An aspartate at the end of a helix marks this site on the target, an RNA-binding protein from Alphaproteobacteria. Near it lie a hydrophobic patch, formed by the helix face and a loop phenylalanine, and a group of charged side chains. The binder is an antibody Fv, numbered sequentially along each chain rather than by an antibody scheme. Every structure and every effect on binding described here is computed, not measured.

Target sequence: MKPGRQRLDKWLWFTRFARSRSLAAALVEDGFVRVNGTRIDNPAKGIAIGDVVTVAAAHGTAAVRVIALGERRGPAPEAQRLYADLSAGRNAVPDDQD

Starting design: VH: QVQLQESGPGLVKPSETLSLTCTVSGFLIWADFYHWVRQAPGKGLEWLGVISTDGITSYNTPFTSRLTISVDTSKNQFSLKLSSVTAADTAVYYCARGRLSGIEHWGQGTLVTVSS VL: EIVLTQSPDFQSVTPKEKVTITCRASQSVSKNLHWYQQKPDQSPKLLIKHASTLQSGIPSRFSGSGSGTDFTLTINSLEAEDAATYYCQQNSLLPVTFGQGTKLEIK

Structure prediction before any mutation:
């Protein structure tokens, strides 16, 4: 992976937008995810700090800015520090089950 | 082999809620996407929405206020509720399973008529 | 929302002839365009994924091509059993949408 980049599917898993890596990959492949306004269909697409990710979540669509790349799938407070929610006032919250 | 079977009332009164269940047999509900698609008599296919086994949904725009799709993995079932129906909701309703990039498995369909 | 417009709406065809059905998207769908066959009183059947990938069990007389906004389904030597309605479908932008359908009948 290029320096300063992380696979989109891995990042979606680390941030808890998907409960599993395989679901994260399927969401990307099937049209649930945009990066910087562009539909991305490659789960291995490298994203970077500053990118805007739009993704379907359990309660609607979330639009978030990448604040940090992840190192692991940690608890929800840790996962939430990886992004800034750009959709303030919308009901779009990642699934918090683990 | 995977089979899908729609079930529910074939006649629904206007303003009431259309409720259908799809039973998946042959295998347990698997990590995949589960769709409802309908077809009014003599018309084309209309995608209503999809649910993953994790509960992630996407609904077609005209239905976002009236449609609920749910999944019960313990019963190998997923279901559709469409509220406030009118005659325009008369259609054959299909349940289906597959990725959005090519929906491979379809039920046989069930006709639901909305009439007084 | 992406509108898919098929042509023609209806075609009466002679067996053994080549048949071409088109699907035009209101904006680019890249290769996220899929084809289905629906025979009378039957459920839809997936024929082709991603514009050109023929599904298992589908006769080789069927083929698909295109990218972006313009797509074609071709039946190289029509069989009587191919009388059906054909639909294109995209998943480039949610919601998923279908074309209005193309009905083929045998002369």
């Amino acid at each position: 992976m290029k320096p300063g980049r992380q696979r989109l599917d891995k990042w979606l898993w680390f941030t808890r937008f998907a409960r599993s890596r395989s679901l994260a990959a399927a969401l990307v492949e099937d049209g649930f995810v945009r990066v910087n306004g562009t539909r991305i269909d490659n789960p291995a697409k490298g994203i970077a700090i500053g990118d805007v990710v739009t993704v379907a979540a359990a309660h609607g669509t979330a639009a978030v800015r990448v604040i940090a790349l992840g190192e692991r799938r940690g608890p929800a407070p840790e996962a939430q520090r990886l992004y800034a929610d750009l959709s303030a006032g919308r009901n779009a919250v990642p699934d918090d089950q683990d | 082999q995977v089979q899908l079977q729609e079930s529910g009332p074939g006649l629904v009164k206007p303003s009431e809620t259309l409720s259908l269940t799809c039973t998946v047999s042959g295998f347990l509900i698997w990590a995949d996407f589960y769709h409802w698609v309908r077809q009014a008599p003599g018309k084309g296919l209309e995608w209503l929405g999809v649910i993953s086994t994790d509960g992630i949904t996407s609904y077609n725009t005209p239905f976002t206020s009236r449609l609920t799709i749910s999944v019960d993995t313990s019963k190998n079932q997923f279901s559709l509720k469409l509220s406030s129906v009118t005659a325009a909701d008369t259609a054959v309703y299909y349940c289906a399973r597959g990725r959005l990039s090519g929906i491979e498995h379809w039920g046989q369909g069930t006709l639901v008529t909305v009439s007084s | 929302e992406i509108v898919l417009t098929q042509s023609p709406d209806f075609q009466s065809v002679t067996p053994k002839e080549k048949v071409t059905i088109t699907c035009r998207a209101s904006q680019s769908v890249s290769k996220n365009l899929h084809w289905y066959q629906q025979k009378p009183d039957q459920s839809p059947k997936l024929l082709i994924k991603h514009a050109s990938t023929l599904q298992s069990g589908i006769p080789s007389r069927f083929s698909g091509s295109g990218s972006g906004t313009d797509f074609t389904l071709t039946i190289n030597s029509l069989e009587a059993e191919d009388a059906a309605t054909y639909y294109c479908q995209q998943n480039s932008l949610l919601p998923v949408t279908f074309g209005q359908g193309t009905k083929l009948e045998i002369k």

That aspartate is target Asp30. In the starting design, the first baseline, VH Arg99 forms salt bridges with it and with target Glu29, while the backbone of VH Leu100 hydrogen-bonds to it. VH Phe33 covers target Leu23, Ala26, Leu27 and Phe32, with VH Asp54, VH Ile56 and VL Leu94 around the edges of this patch. The backbones of VL Asn91 and Ser92 hydrogen-bond to target Arg39.

VL L93E, in CDR-L3, is predicted to leave binding about the same. The leucine only grazes Arg34 on a target strand, whereas the glutamate forms a salt bridge with it. The new pairing may only just repay the cost of desolvating and ordering a flexible side chain. The baseline stays as it is.

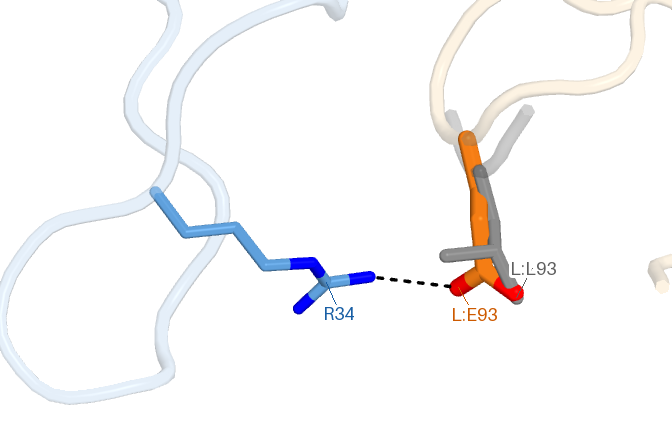
VL L93E beside target Arg34, with the old side chain in gray, the new one in orange and the target in blue. Throughout, dashed lines are the polar contacts of just the one model drawn; the text follows the consensus of the predictions, so the two can differ.

VL N32H, in CDR-L1, is predicted to improve binding. The asparagine hardly reaches target Arg39, but the histidine lies against both Arg39 and Asp41 in that target loop and hydrogen-bonds to them. A compact ring that can donate and accept hydrogen bonds plausibly suits these oppositely charged neighbours. The swap joins the baseline.

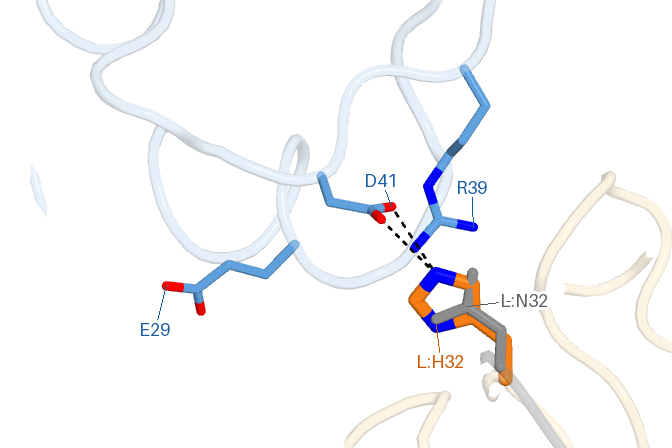
VL N32H with target Glu29, Arg39 and Asp41.

The CDR-H2 swap VH V50I is predicted to impair binding. Either side chain rests on target Phe32, and VH Ile56 gains contact with target Leu23, so the contacts do not explain the loss. The larger residue may crowd an already well-filled space. Valine stays.

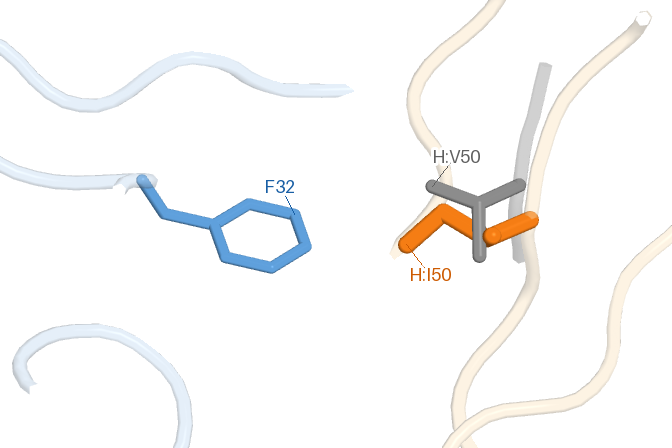
VH V50I next to target Phe32.

Changing CDR-H1 and CDR-H3 together, VH F33S/L100F is predicted to impair binding severely. In the baseline, VH Phe33 spans the hydrophobic patch and VH Leu100 sits against target Asp30 and Phe32. The variant cannot be placed reliably on the target, so its contacts are unknown. Losing one ring could leave a cavity and adding another could cause crowding, but neither swap can be blamed alone. Both are dropped.

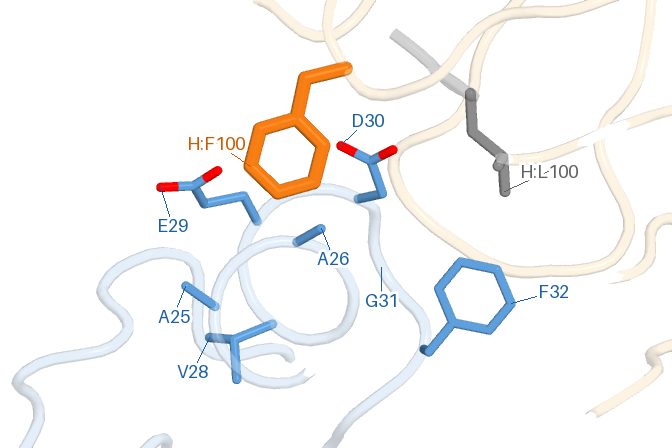
VH L100F, overlaid on the baseline pose, with target residues including Glu29, Asp30, Gly31 and Phe32.

VH S58N/VL L93D is predicted to improve binding. In CDR-H2, a serine that merely brushes target Phe32 becomes an asparagine that hydrogen-bonds to the backbone of target Ala56. VL Asp93 replaces the leucine's marginal contacts with a salt bridge to target Arg34. Meanwhile VH Ile56 picks up target Leu23, and VH Val50 loses its packing against target Phe32. Glutamate at VL 93 makes the same bridge without benefit, so the gain could reflect the shorter acid, the asparagine or both. The pair is carried forward.

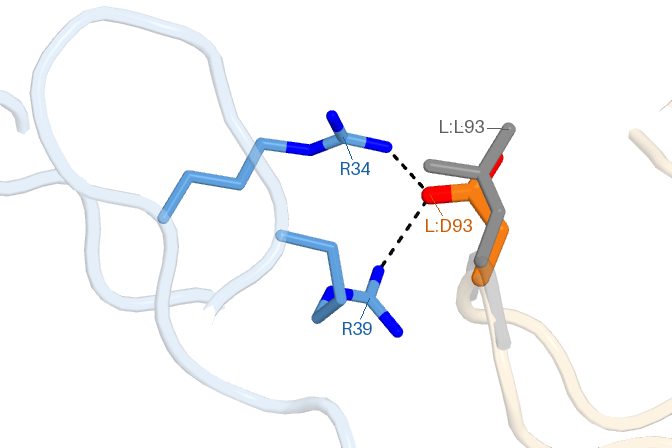
VL L93D with target Arg34 and Arg39.

For VH D32Y, in CDR-H1, the prediction is strongly impaired binding. The aspartate has no lasting contact with the target, and the tyrosine variant yields no dependable model of the complex, so the contacts offer no explanation. The baseline is unchanged.

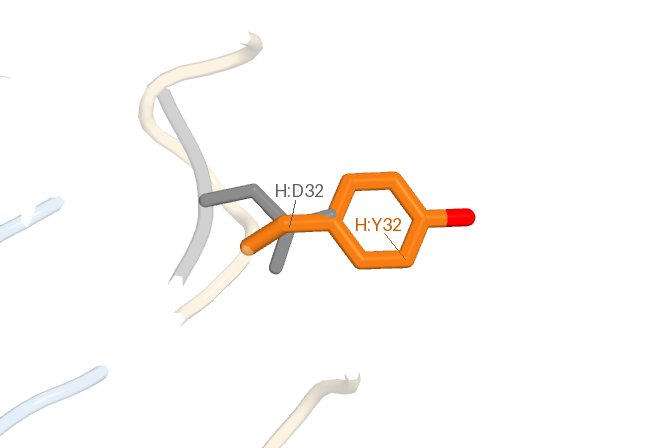
VH D32Y, overlaid on the baseline pose, with no target residue near enough to draw.

VL S92G is predicted to improve binding and enters the baseline. With either residue, this CDR-L3 position hydrogen-bonds to target Arg39 through its backbone, so no new contact accounts for the gain. Glycine allows backbone angles that other residues disfavor, which may let the loop hold that bond with less strain.

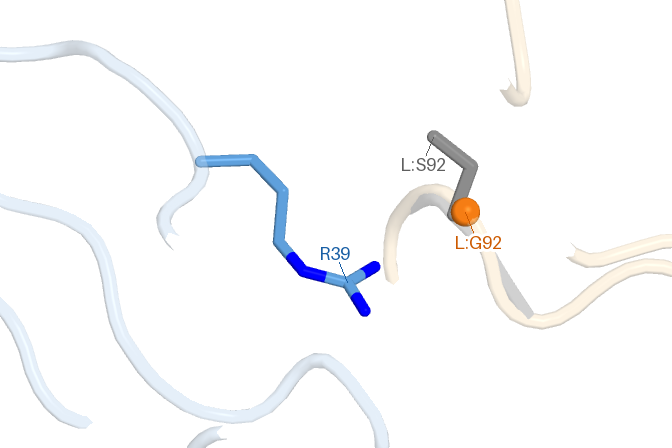
VL S92G beside target Arg39.

VL H32R is predicted to impair binding sharply. The arginine forms a salt bridge with target Asp41 and a hydrogen bond to the backbone of target Glu29, but gives up the histidine's hold on target Arg39. VL Asn91 also loses its backbone bond to that residue. Gains elsewhere, including a salt bridge from VL Asp93 to target Arg39, do not compensate. A long, positive side chain probably disturbs the network around the target's own arginine. Histidine is retained.

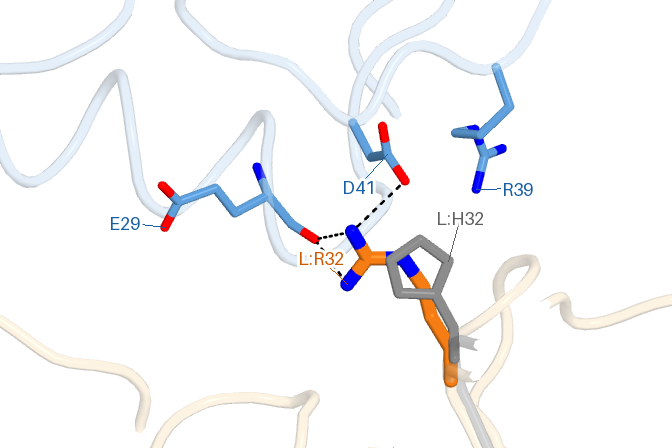
VL H32R with target Glu29, Arg39 and Asp41.

In CDR-H2, VH I56Y is predicted to impair binding. The isoleucine touches target Leu27 and Ala57. The tyrosine spreads over target Leu27, Phe32, Val55 and Ala56 and hydrogen-bonds to the Ala56 backbone, while VH Tyr59 meets target Ala58. These broader contacts do not explain the result, though fitting in the ring may cost more than they return. Isoleucine stays.

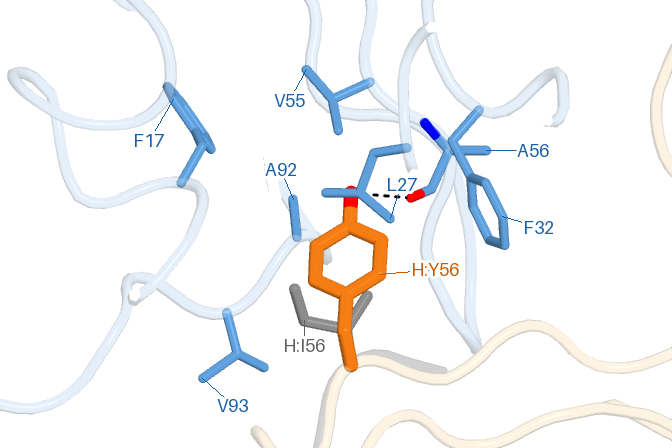
VH I56Y among target residues including Leu27, Phe32, Val55 and Ala56.

The CDR-H3 swap VH R99K is predicted to impair binding greatly. Arginine lies along target Ala26 and Asp30 and pairs with the charges of Glu29 and Asp30. Lysine keeps only the packing against Asp30. VH Ser101 gains a hydrogen bond to that aspartate, and VL His32 loses its packing on target Asp41. Positive charge alone seems insufficient, perhaps because spanning the acids takes arginine's broad guanidinium group. The swap is not kept.

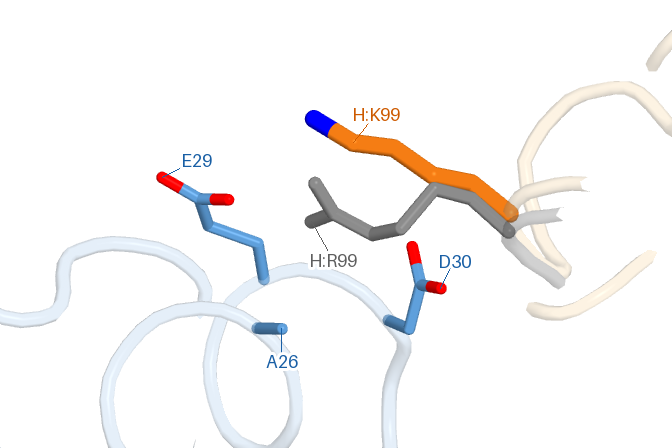
VH R99K facing target Ala26, Glu29 and Asp30.

With VH I56W, predicted binding is heavily impaired. The tryptophan keeps target Leu27 and trades Ala57 for Leu23 and Phe32. Other VH residues gain contacts, but VL Leu94 comes away from target Gly31. Taken with the tyrosine result, this suggests that a large ring here shifts the surrounding interface unfavorably, even on a hydrophobic surface. The baseline stands.

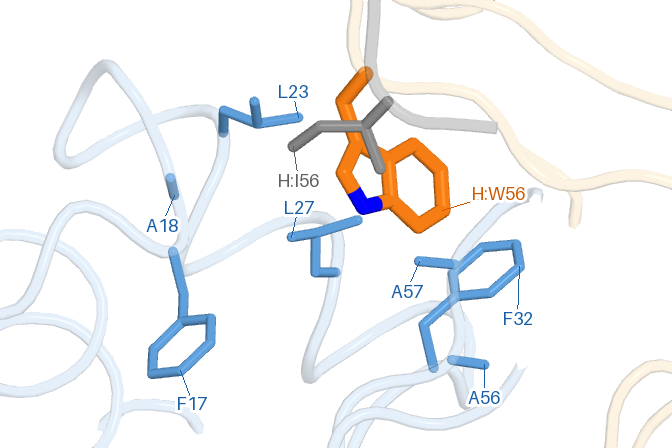
VH I56W among target residues including Leu23, Leu27, Phe32 and Ala57.

VH R99Q is predicted to impair binding by a wide margin. Glutamine hydrogen-bonds to target Glu29 and still touches Asp30, and VH Ser101 again bonds to that aspartate. The salt bridges and the contact with target Ala26 are gone, however. A neutral amide appears to be a poor substitute opposite these acids, and arginine remains.

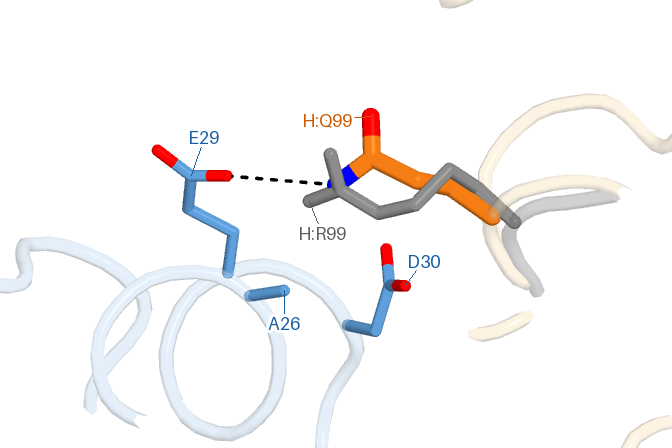
VH R99Q facing target Ala26, Glu29 and Asp30.

The CDR-H1 pair VH W30D/D32Y is predicted to improve binding. Neither tryptophan nor aspartate at VH 30 stays in contact with the target. VH Tyr32, unlike the aspartate it replaces, hydrogen-bonds to target Ser22 and lies on the helix across Ser22, Leu23 and Ala26, using both its hydroxyl and its ring.

Because D32Y alone fares so badly in the earlier baseline, its effect seems to depend on context. W30D may free room for the tyrosine or restore an acid that the loop needs. It is never tried alone, though, and the baseline has also gained VL S92G in between. Both CDR-H1 swaps are carried forward.

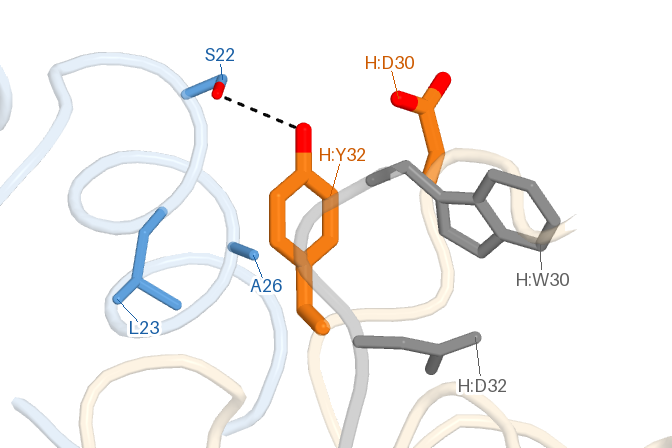
VH W30D/D32Y with target Ser22, Leu23 and Ala26.

VH N58W is predicted to impair binding severely and is set aside. In the current baseline, the asparagine only skims target Phe32 and the loop from Ala56 to Ala58, while the tryptophan settles against Ala56. That difference does little to explain so large a loss. The indole may be too bulky for the approach of CDR-H2 to this loop.

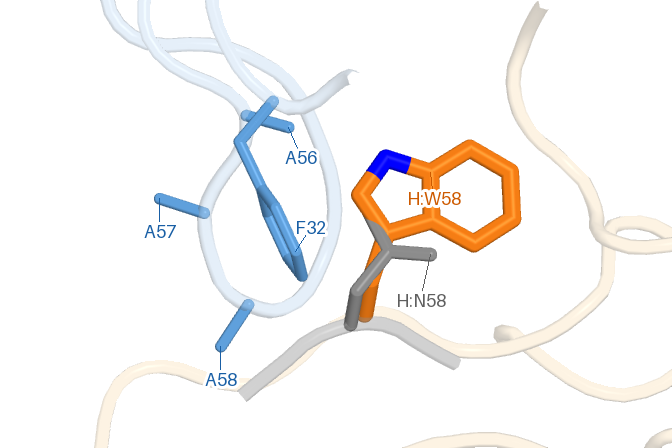
VH N58W with target Phe32, Ala56, Ala57 and Ala58.

Together, VH R99M/VL G92Q are predicted to impair binding strongly. Methionine preserves the packing on target Ala26 and Asp30 but cannot form salt bridges, and glutamine preserves the backbone bond to target Arg39. The backbone of VH Ser101 gains a bond to target Asp30, while VL Leu94 loses target Gly31. The missing salt bridges fit the other results at VH 99, but giving up the glycine may also contribute. Neither swap is kept.

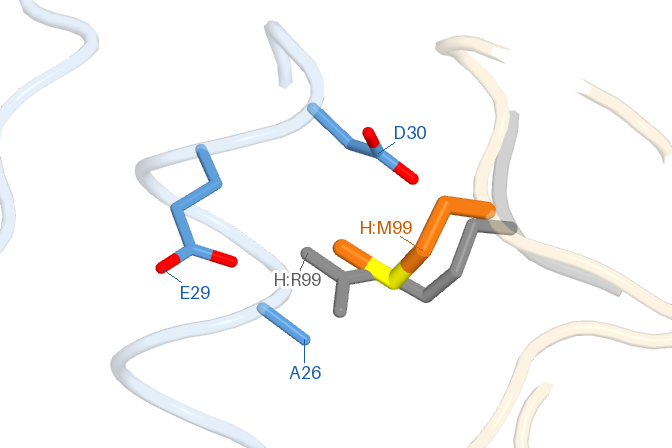
VH R99M facing target Ala26, Glu29 and Asp30.

VH Y32L/R99I is predicted to impair binding greatly. No trustworthy arrangement of the complex emerges, so only the old contacts can be read. Aliphatic side chains cannot reproduce the tyrosine's hydrogen bond to target Ser22 or the arginine's bridges to target Glu29 and Asp30. Either loss could matter, and the baseline keeps both residues.

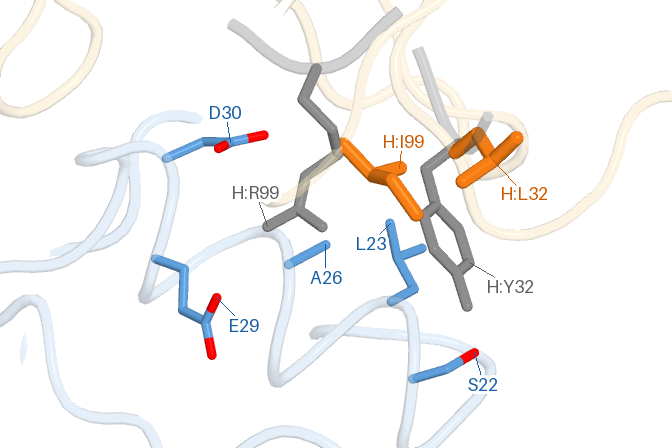
VH Y32L/R99I with target Ser22, Leu23, Ala26, Glu29 and Asp30.

VH I56L leaves predicted binding essentially unchanged. Isoleucine rests on target Leu27, and leucine rests on target Phe32 instead. One hydrophobic contact seems to be exchanged for another of similar value, and the baseline keeps isoleucine.

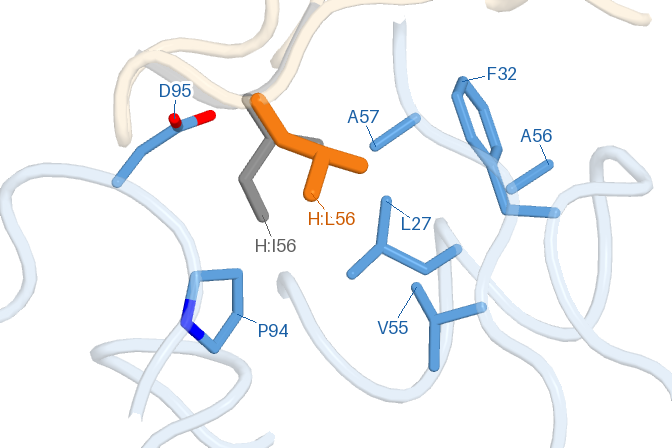
VH I56L among target residues including Leu27, Phe32, Val55, Ala56 and Ala57.

The best design of the series carries VH W30D/D32Y/S58N and VL N32H/S92G/L93D. It is predicted to bind far better than the starting design, and its interface is modelled with confidence.

Final design: VH: QVQLQESGPGLVKPSETLSLTCTVSGFLIDAYFYHWVRQAPGKGLEWLGVISTDGITNYNTPFTSRLTISVDTSKNQFSLKLSSVTAADTAVYYCARGRLSGIEHWGQGTLVTVSS VL: EIVLTQSPDFQSVTPKEKVTITCRASQSVSKHLHWYQQKPDQSPKLLIKHASTLQSGIPSRFSGSGSGTDFTLTINSLEAEDAATYYCQQNGDLPVTFGQGTKLEIK

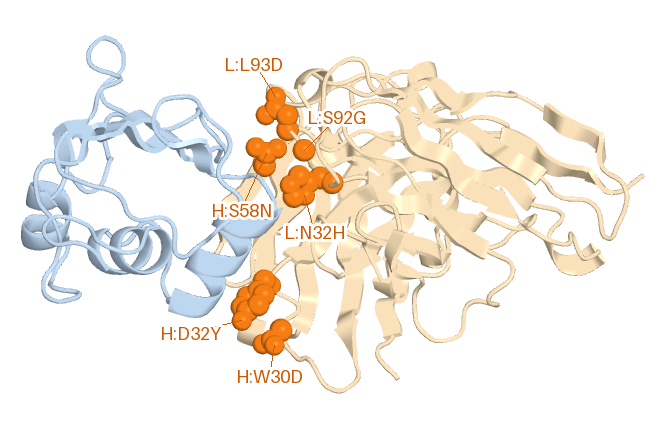
The whole final complex, with the target in pale blue, the binder in pale orange and the side chains that differ from the start as orange spheres.

The predictions favor a binder anchored on target Glu29 and Asp30 by arginine at VH 99, supported by hydrogen bonds to Asp30 from VH Leu100 and VL Asn91. The helix face suits aromatic rings at VH 32 and 33, with the tyrosine at 32 succeeding only in designs that also carry VH Asp30 and VL Gly92. Around target Leu27 and Phe32, modest aliphatic side chains are preferred: valine at VH 50, isoleucine or leucine at VH 56, and leucine at VH 100 and VL 94. VH Thr57 and Tyr59 extend the interface to target Ala58 through backbone pairing and packing, respectively. Opposite target Arg39 and Asp41, the favored residues are histidine at VL 32 and glycine at VL 92. Aspartate at VL 93 pairs with target Arg34, though its benefit is seen only together with VH Asn58.

The predictions argue against replacing VH Arg99, even with lysine, and against arginine at VL 32, isoleucine at VH 50, large rings at VH 56 or 58, and the combination VH F33S/L100F. Several of these add contacts and still fare worse, so a side chain's size and its fit with the existing polar network appear to matter more than how much of the target it touches.